Nanobody design against a ubiquitin-like domain-containing protein from Paramecium sonneborni

Target sequence: MNQNITLLISCQEKGKIYNIEIDADSLVEELIAEFTELLNASNQSVSFLYHQRRLEPKQSFRSQGVVKGSQLELILKHHGGYIIFNQNE

Starting nanobody, numbered sequentially along the chain: QVQLVESVGGLVQPGDSLRLSCAASGPVKFPGLMAWFRQVPGKEREFVSHINVEGRANYADSVEGRFTISRDSAKRTVYLQMNTLAPEDTAAYYCAATLEENEDPSRPEGYGSWGQGTLVTVSS

Here is the predicted structure of the unmutated complex.
């Protein structure tokens, strides 16, 4: 069984399109973490849409119907007021 | 950025062959575009070859017909088979990768991840 699938990921906010291969049985949160690091988005949230539905981070790509050649949309949301919350607790 | 681990290079004689490999480490992603560049000290990095997720390869004129790039998704590895090596192929060879679609893959500026480089020496 071939576990690897290709994804085309568009991020309109950055004007970028990404083309990658991943293990379809990996959790979406793993890719979220990698893109968060790639985009220096530590004070933002990263999420992926597939057919305009948000992929659940704790589930795999395969379990959510993502297949070879799927197109995802990467969404960045800024959460400005949140940043100071835990540094001095 | 993706971490890239290159194979060792070598010292070879003219006419010999050598195969380089470059493995992408990471739990979930393998970059869609990977490339090889080379550099002789004191000169700019020179494009050698690139390969995309579909397996489409392109080559610098100076290596076309002698070098072959290939991609193994199961091993997350790209190879450069270098045949009919000549002294002018002596250089540090660098693996490069990007997750982004890239309109000009022959330019080093389009790649965000780089290997440490491996030396290939072709003696005279």
């Amino acid at each position: 069984m071939n576990q690897n699938i290709t994804l085309l990921i568009s991020c309109q906010e950055k004007g970028k399109i990404y083309n990658i291969e991943i293990d379809a049985d990996s959790l979406v949160e793993e890719l979220i973490a990698e893109f968060t690091e790639l985009l220096n988005a530590s004070n933002q949230s990263v999420s992926f849409l597939y057919h305009q539905r948000r992929l659940e981070p704790k589930q795999s790509f395969r379990s959510q119907g993502v297949v070879k050649g799927s197109q995802l949309e990467l969404i960045l949301k800024h959460h400005g007021g949140y940043i100071i919350f835990n540094q001095n607790e | 950025q993706v971490q890239l681990v290159e194979s060792v290079g070598g010292l070879v004689q003219p006419g010999d062959s050598l195969r380089l490999s470059c493995a992408a480490s990471g739990p979930v992603k393998f970059p869609g575009l990977m490339a090889w560049f080379r550099q002789v000290p004191g000169k700019e990095r020179e494009f050698v070859s690139h390969i995309n997720v579909e397996g489409r390869a392109n080559y610098a004129d100076s290596v076309e017909g002698r070098f072959t790039i290939s991609r193994d998704s199961a091993k997350r590895t790209v190879y450069l088979q270098m045949n009919t090596l000549a002294p002018e192929d002596t250089a540090a060879y660098y693996c490069a990768a990007t997750l982004e679609e890239n309109e000009d893959p022959s330019r080093p500026e389009g790649y965000g991840s780089w290997g440490q480089g491996t030396l290939v020496t072709v003696s005279s």

All structures and binding outcomes here are computed predictions, and none comes from an experiment.

The first mutant puts lysine in place of Val28 and arginine in place of Lys29, both in the nanobody's CDR1, and comes out level with the starting sequence in the prediction. Lys28 adds a salt bridge to target Glu30, while Arg29 keeps the one to Glu34 but loses packing against that helix. The changes may cancel, and neither is kept.

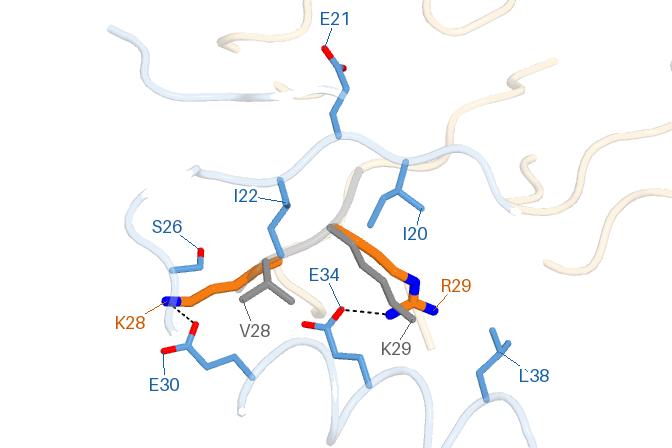
Lys28 and Arg29 near target Glu30 and Glu34, with old side chains in gray, new ones in orange and target residues in blue. Dashes in these pictures mark polar contacts in a single prediction; a bond that most other predictions lack is treated as absent in the text.

With isoleucine in place of Phe30 and threonine in place of Val53 in CDR2, the next mutant comes out ahead. Ile30 preserves the packing and backbone hydrogen bond with target Glu21, while Thr53 touches target Thr6 but no longer Glu21. These contacts do not explain the gain. The mutant becomes the parent sequence, the basis for further substitutions.

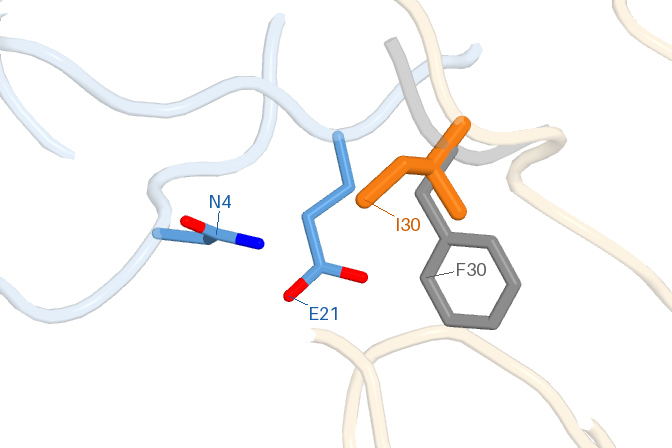
Isoleucine in place of Phe30, with target Asn4 and Glu21.

Serine in place of Val28, glutamine in place of Pro31 and tyrosine in place of Glu101 in CDR3 put the design far ahead in the prediction. Ser28 trades broad packing for a hydrogen bond to target Glu34. Gln31 pairs with the backbone of target Glu21, plausibly because it has the amide hydrogen that proline lacks. Nanobody Ile30 now packs against target Ile20 and Ile22, and Lys29 moves its salt bridge from Glu34 to Glu30. Tyr101 retains the backbone bond to target Ile17. A reseated CDR1 may explain the gain, though no single substitution can be credited. All three are carried forward.

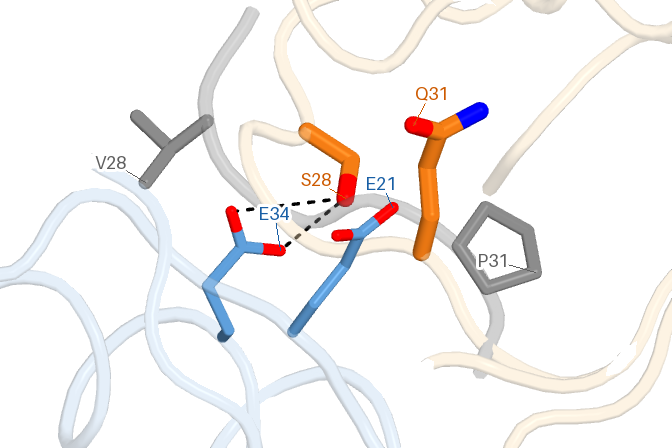
Ser28 and Gln31 with target Glu21 and Glu34, the old binder overlaid on the new pose.

Valine in place of Thr53, with aspartate in place of Glu54, leaves the prediction about even. Val53 gives up threonine's hydrogen bond to target Asn19 and its contact with Glu21, and the shorter Asp54 scarcely reaches target Thr6. The losses bring no evident net cost, and the parent sequence stands.

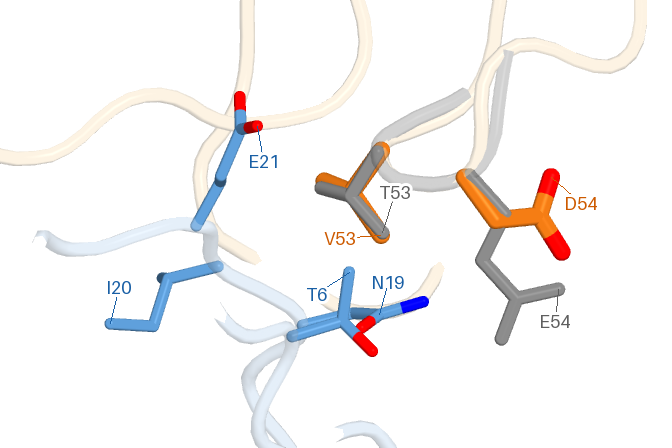
Val53 and Asp54 facing target Thr6, Asn19, Ile20 and Glu21.

A mutant with tyrosine in place of Leu33 and histidine in place of Thr53 comes out behind. Tyr33 hydrogen-bonds to target Asn19, which leucine only grazed, and His53 bonds to that residue's backbone while keeping threonine's packing partners. Two rings may crowd this spot, but the contacts themselves show no defect.

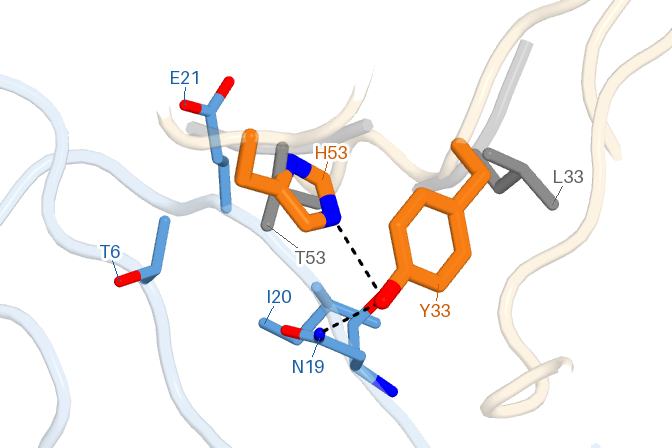
Tyr33 and His53 beside target Thr6 and Asn19 to Glu21.

Lysine in place of Gln31 and valine in place of Glu54 leave the design far behind the parent sequence. Lys31 keeps the backbone bond to target Glu21 and packs against it without forming a salt bridge, and Val54 still touches target Thr6. The nanobody's framework Ser73 loses its hydrogen bond to Glu21, which may account for part of the drop.

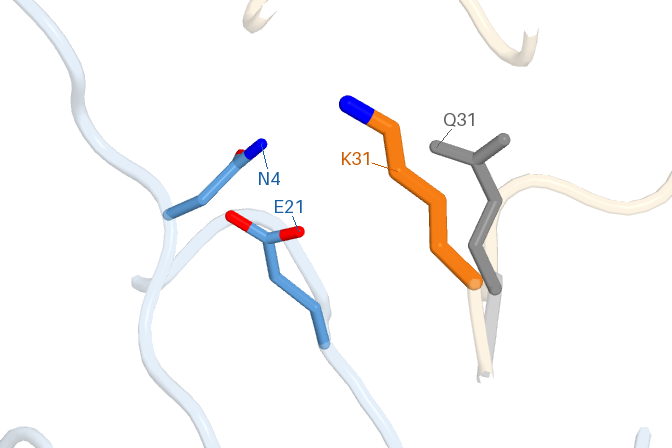
Lysine in place of Gln31, with target Asn4 and Glu21.

The next mutant, with valine in place of Thr53 and leucine in place of Pro105 in CDR3, comes out ahead. Val53 packs against target Thr6, Asn19, Ile20 and Glu21, without threonine's hydrogen bond. Nanobody Glu54 gains a hydrogen bond to Thr6 and Tyr101 reaches Asn19, although framework Arg71 loses its salt bridge to Glu21. Position 105 has no lasting target contact before or after, so any effect there is probably indirect. Both substitutions enter the parent sequence.

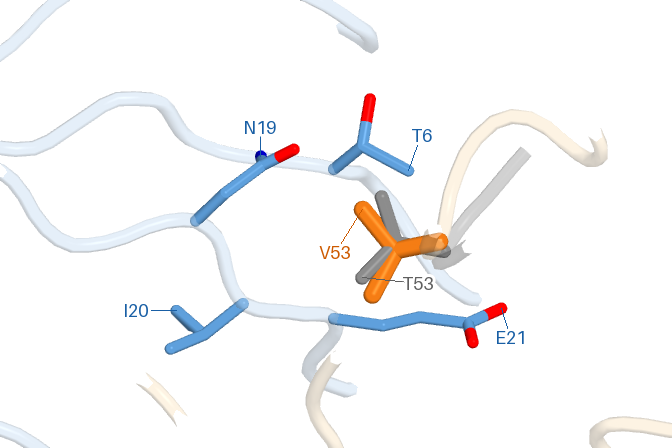
Valine in place of Thr53, against target Thr6 and Asn19 to Glu21.

Threonine in place of both Ala57 in CDR2 and Ser106 in CDR3 makes no real difference to the prediction. Neither position holds a contact with the target in either form, and the substitutions are not kept.

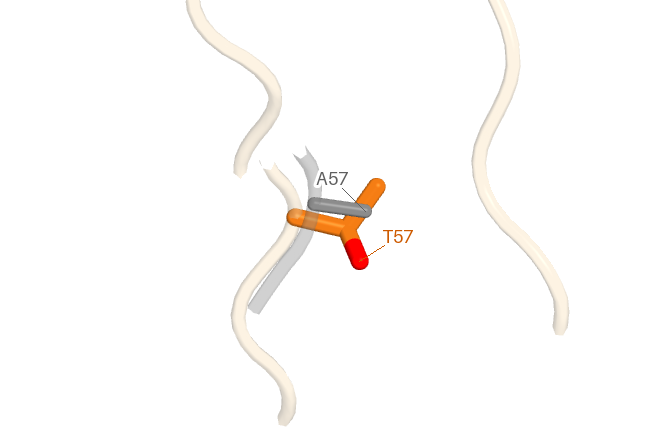
Threonine in place of Ala57, with no target residue close enough to draw.

Lysine in place of Asn58, tyrosine in place of Asn102 and phenylalanine in place of Tyr111 together come out level. Positions 58 and 111 stay clear of the target, and Tyr102 loses asparagine's faint contact with target Gly15, Lys16 and Ile17. Little appears to depend on these side chains, and the parent sequence is unchanged.

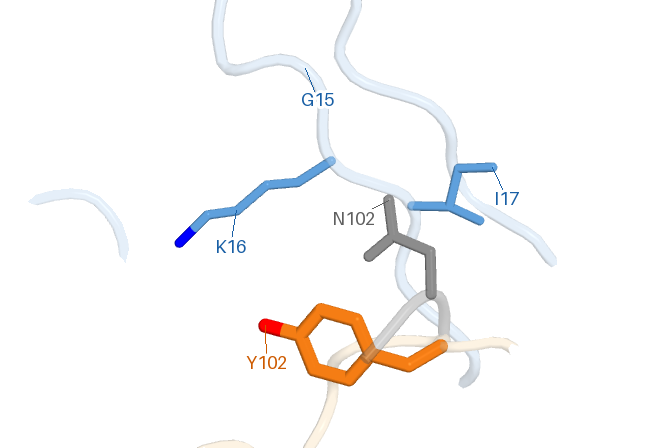
Tyrosine in place of Asn102, near target Gly15, Lys16 and Ile17.

With phenylalanine in place of Gly32, glutamate in place of Tyr101 and threonine in place of Asn102, the mutant falls far behind. Glu101 keeps the backbone bond to target Ile17 and adds a hydrogen bond to Asn19, but no longer packs against Leu8 and Ile17. Phe32 merely brushes Asn19, as glycine did, Thr102 loses touch, and nanobody Glu54 loses its bond to Thr6. Uncovering the hydrophobic patch may be costly, as may giving up glycine's flexibility.

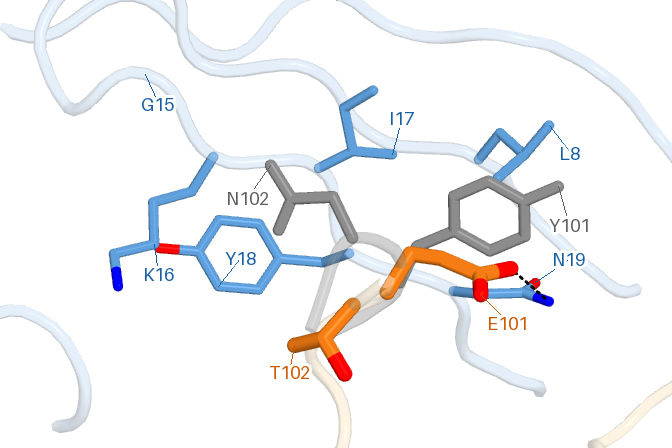
Glu101 and Thr102 along target Leu8 and Gly15 to Asn19.

Glutamate in place of Ser28, paired with tryptophan in place of Leu99 in CDR3, also comes out far behind. Glu28 sets a negative charge beside target Glu34, where serine made a hydrogen bond, and nanobody Lys29 loses its backbone bond to that residue. Trp99 extends leucine's packing on target Ile20 and Leu38 to Glu34 and Phe35. Repulsion is a likely cause, though the large ring may also fit poorly.

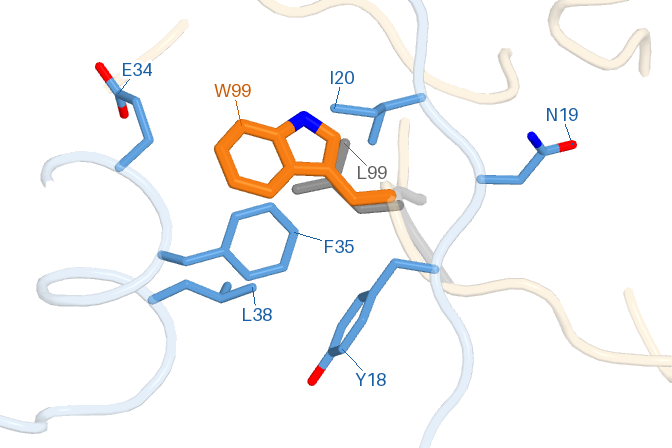
Tryptophan in place of Leu99, among target Ile20, Glu34, Phe35 and Leu38.

The prediction places a mutant with glycine in place of Ile30 and arginine in place of Leu99 far behind. Gly30 has no side chain to pack against target Ile20, Ile22 and Glu34. Arg99 forms a salt bridge with Glu34 but lets go of Leu38. The new charge pair seems a poor exchange for hydrophobic packing from two loops.

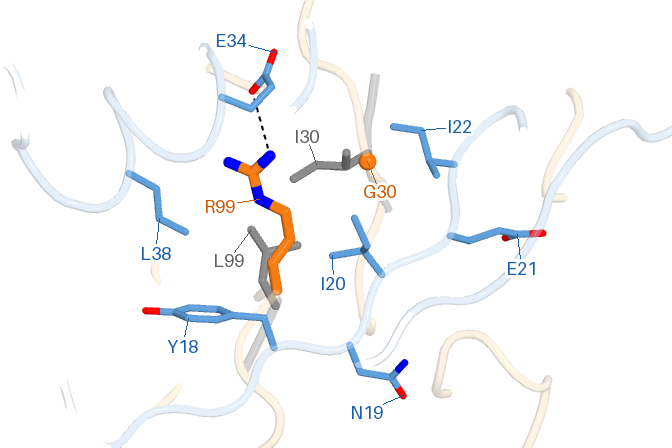
Gly30 and Arg99 with target Ile20, Ile22, Glu34 and Leu38.

Aspartate in place of Glu54 and isoleucine in place of Thr98 come out behind. One methylene shorter, Asp54 loses the hydrogen bond and packing with target Thr6, and nanobody Tyr101 slips off Asn19. Position 98 makes no steady contact either way. Reach may matter at 54, although the earlier mutant carrying Asp54 held level, so Ile98 could share the cost.

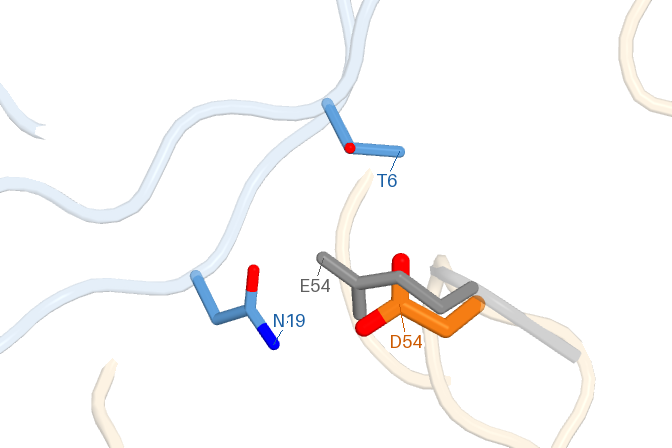
Aspartate in place of Glu54, near target Thr6 and Asn19.

Arginine in place of Ser28 and tyrosine in place of Glu100 put the next mutant behind. Arg28 makes salt bridges to target Glu34 and Glu37, but nanobody Lys29 loses its backbone bond to Glu34 and Leu99 leaves Leu38. Tyr100 still packs against target Lys16 and Tyr18 but cannot form glutamate's salt bridge to Lys16. Added contacts from nanobody Tyr101 and Asn102 apparently do not compensate.

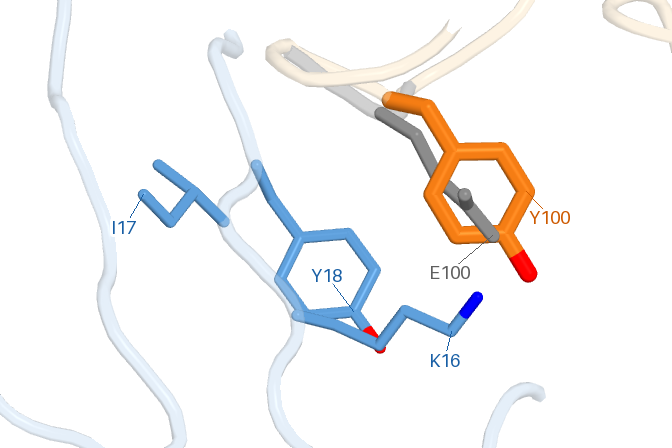
Tyrosine in place of Glu100, with target Lys16, Ile17 and Tyr18.

A more conservative pair, threonine in place of Ser28 and aspartate in place of Glu100, likewise comes out behind. Thr28 touches target Glu34 without serine's hydrogen bond. Asp100 keeps the salt bridge to target Lys16 but loses the packing on Lys16 and Tyr18, and nanobody Leu99 again leaves Leu38. This suggests that matching the chemistry is insufficient when the shape changes.

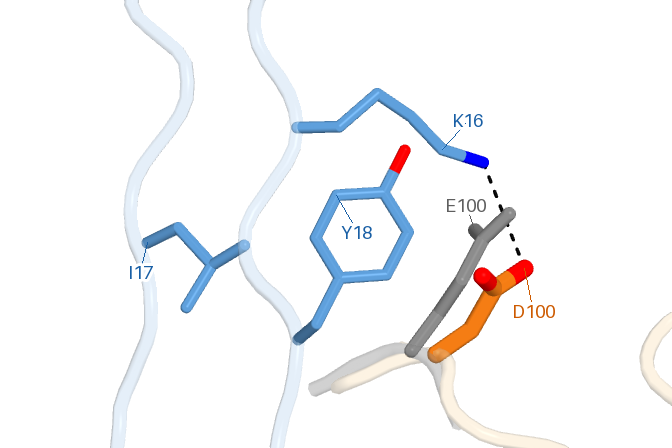
Aspartate in place of Glu100, with target Lys16, Ile17 and Tyr18.

Valine in place of Ser28, serine in place of Gly32 and tryptophan in place of Tyr101 land far behind the parent sequence. Val28 lacks a hydroxyl for target Glu34, and nanobody Lys29 loses its bonds to both Glu30 and Glu34. Ser32 makes no steady contact, Trp101 keeps Ile17 and Asn19 but misses Leu8, and Leu99 comes off target Leu38. The damage is too widespread to assign to one substitution.

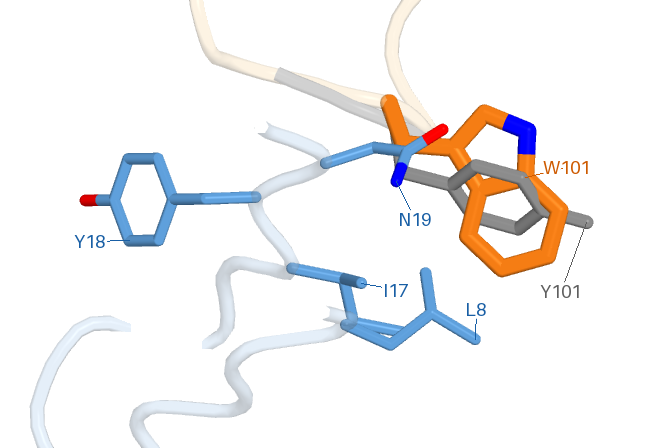
Tryptophan in place of Tyr101, beside target Leu8 and Ile17 to Asn19.

With lysine in place of Ser28 and phenylalanine in place of Ile30, the design comes out far behind. Lys28 forms salt bridges to target Glu34 and Glu37, and Phe30 adds Leu31 to isoleucine's packing partners, yet nanobody Lys29 loses its backbone bond to Glu34. The larger side chains may disturb how CDR1 sits against the helix.

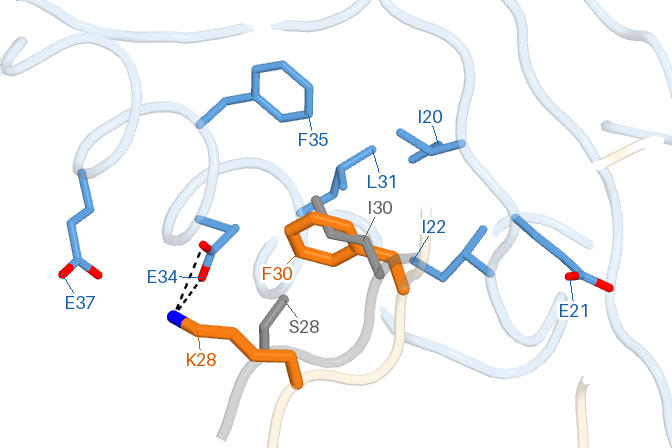
Lys28 and Phe30 near target Ile20, Ile22, Leu31, Glu34 and Glu37.

Aspartate in place of both Gly32 and Asn102, with alanine in place of Leu99, leaves the mutant far behind in the prediction. Ala99 is too short to pack against target Ile20 and Leu38, and the backbone bond to Asn19 goes too. Asp32 has no steady contact, while Asp102 gains packing on target Lys16. Losing leucine's grip is a plausible cause, though Gly32 changes as well.

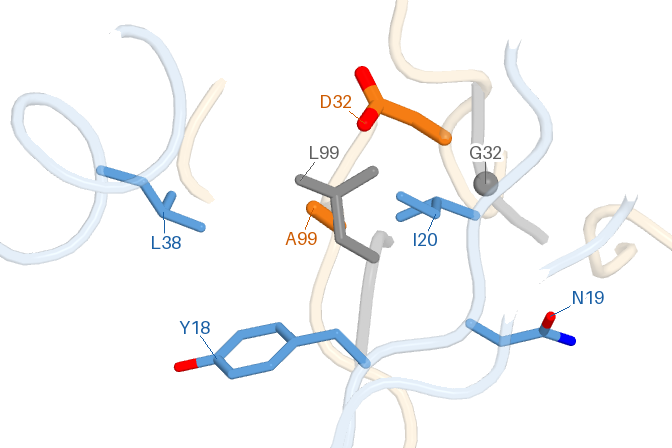
Ala99 and Asp32 with target Tyr18, Asn19, Ile20 and Leu38.

The best design overall is the parent sequence established by the Val53 and Leu105 mutant. It comes out far ahead of the start, with a confidently predicted interface, and differs from it by Ser28, Ile30, Gln31, Tyr101 and Leu105.

Final sequence: QVQLVESVGGLVQPGDSLRLSCAASGPSKIQGLMAWFRQVPGKEREFVSHINVEGRANYADSVEGRFTISRDSAKRTVYLQMNTLAPEDTAAYYCAATLEYNEDLSRPEGYGSWGQGTLVTVSS

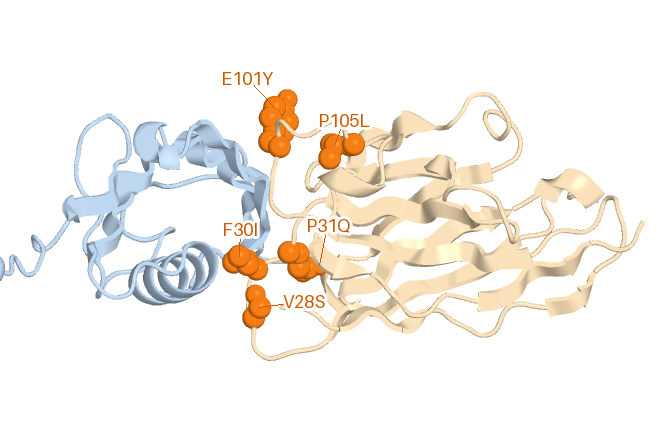
The whole final complex, with the target pale blue, the nanobody pale orange and side chains that differ from the start as orange spheres.

The predictions favor a binder that makes backbone hydrogen bonds along the target's strand, from nanobody positions 101, 99 and 31 to target Ile17, Asn19 and Glu21, so position 31 is better without proline. Medium-sized aliphatic side chains supply much of the packing: Ile30 on target Ile20 and Ile22, Leu99 on Ile20 and Leu38, and Val53 on Thr6 and the strand. Tyr101 covers target Leu8 and Ile17.

Around this core, the favored polar contacts are a small Ser28 bonded to target Glu34, Lys29 paired with Glu30, Ser73 bonded to Glu21, and glutamates at 54 and 100 long enough to both pack on and bond to Thr6 and Lys16, respectively.

The predictions argue against an acid beside target Glu34, larger side chains at 28 once CDR1 is reseated, and much smaller or bulkier ones at 30 and 99. Every mutant replacing Gly32 also falls far behind, and extra salt bridges to the target's helix never bring a net gain. Because the substitutions always come in groups, these preferences for individual positions remain inferences.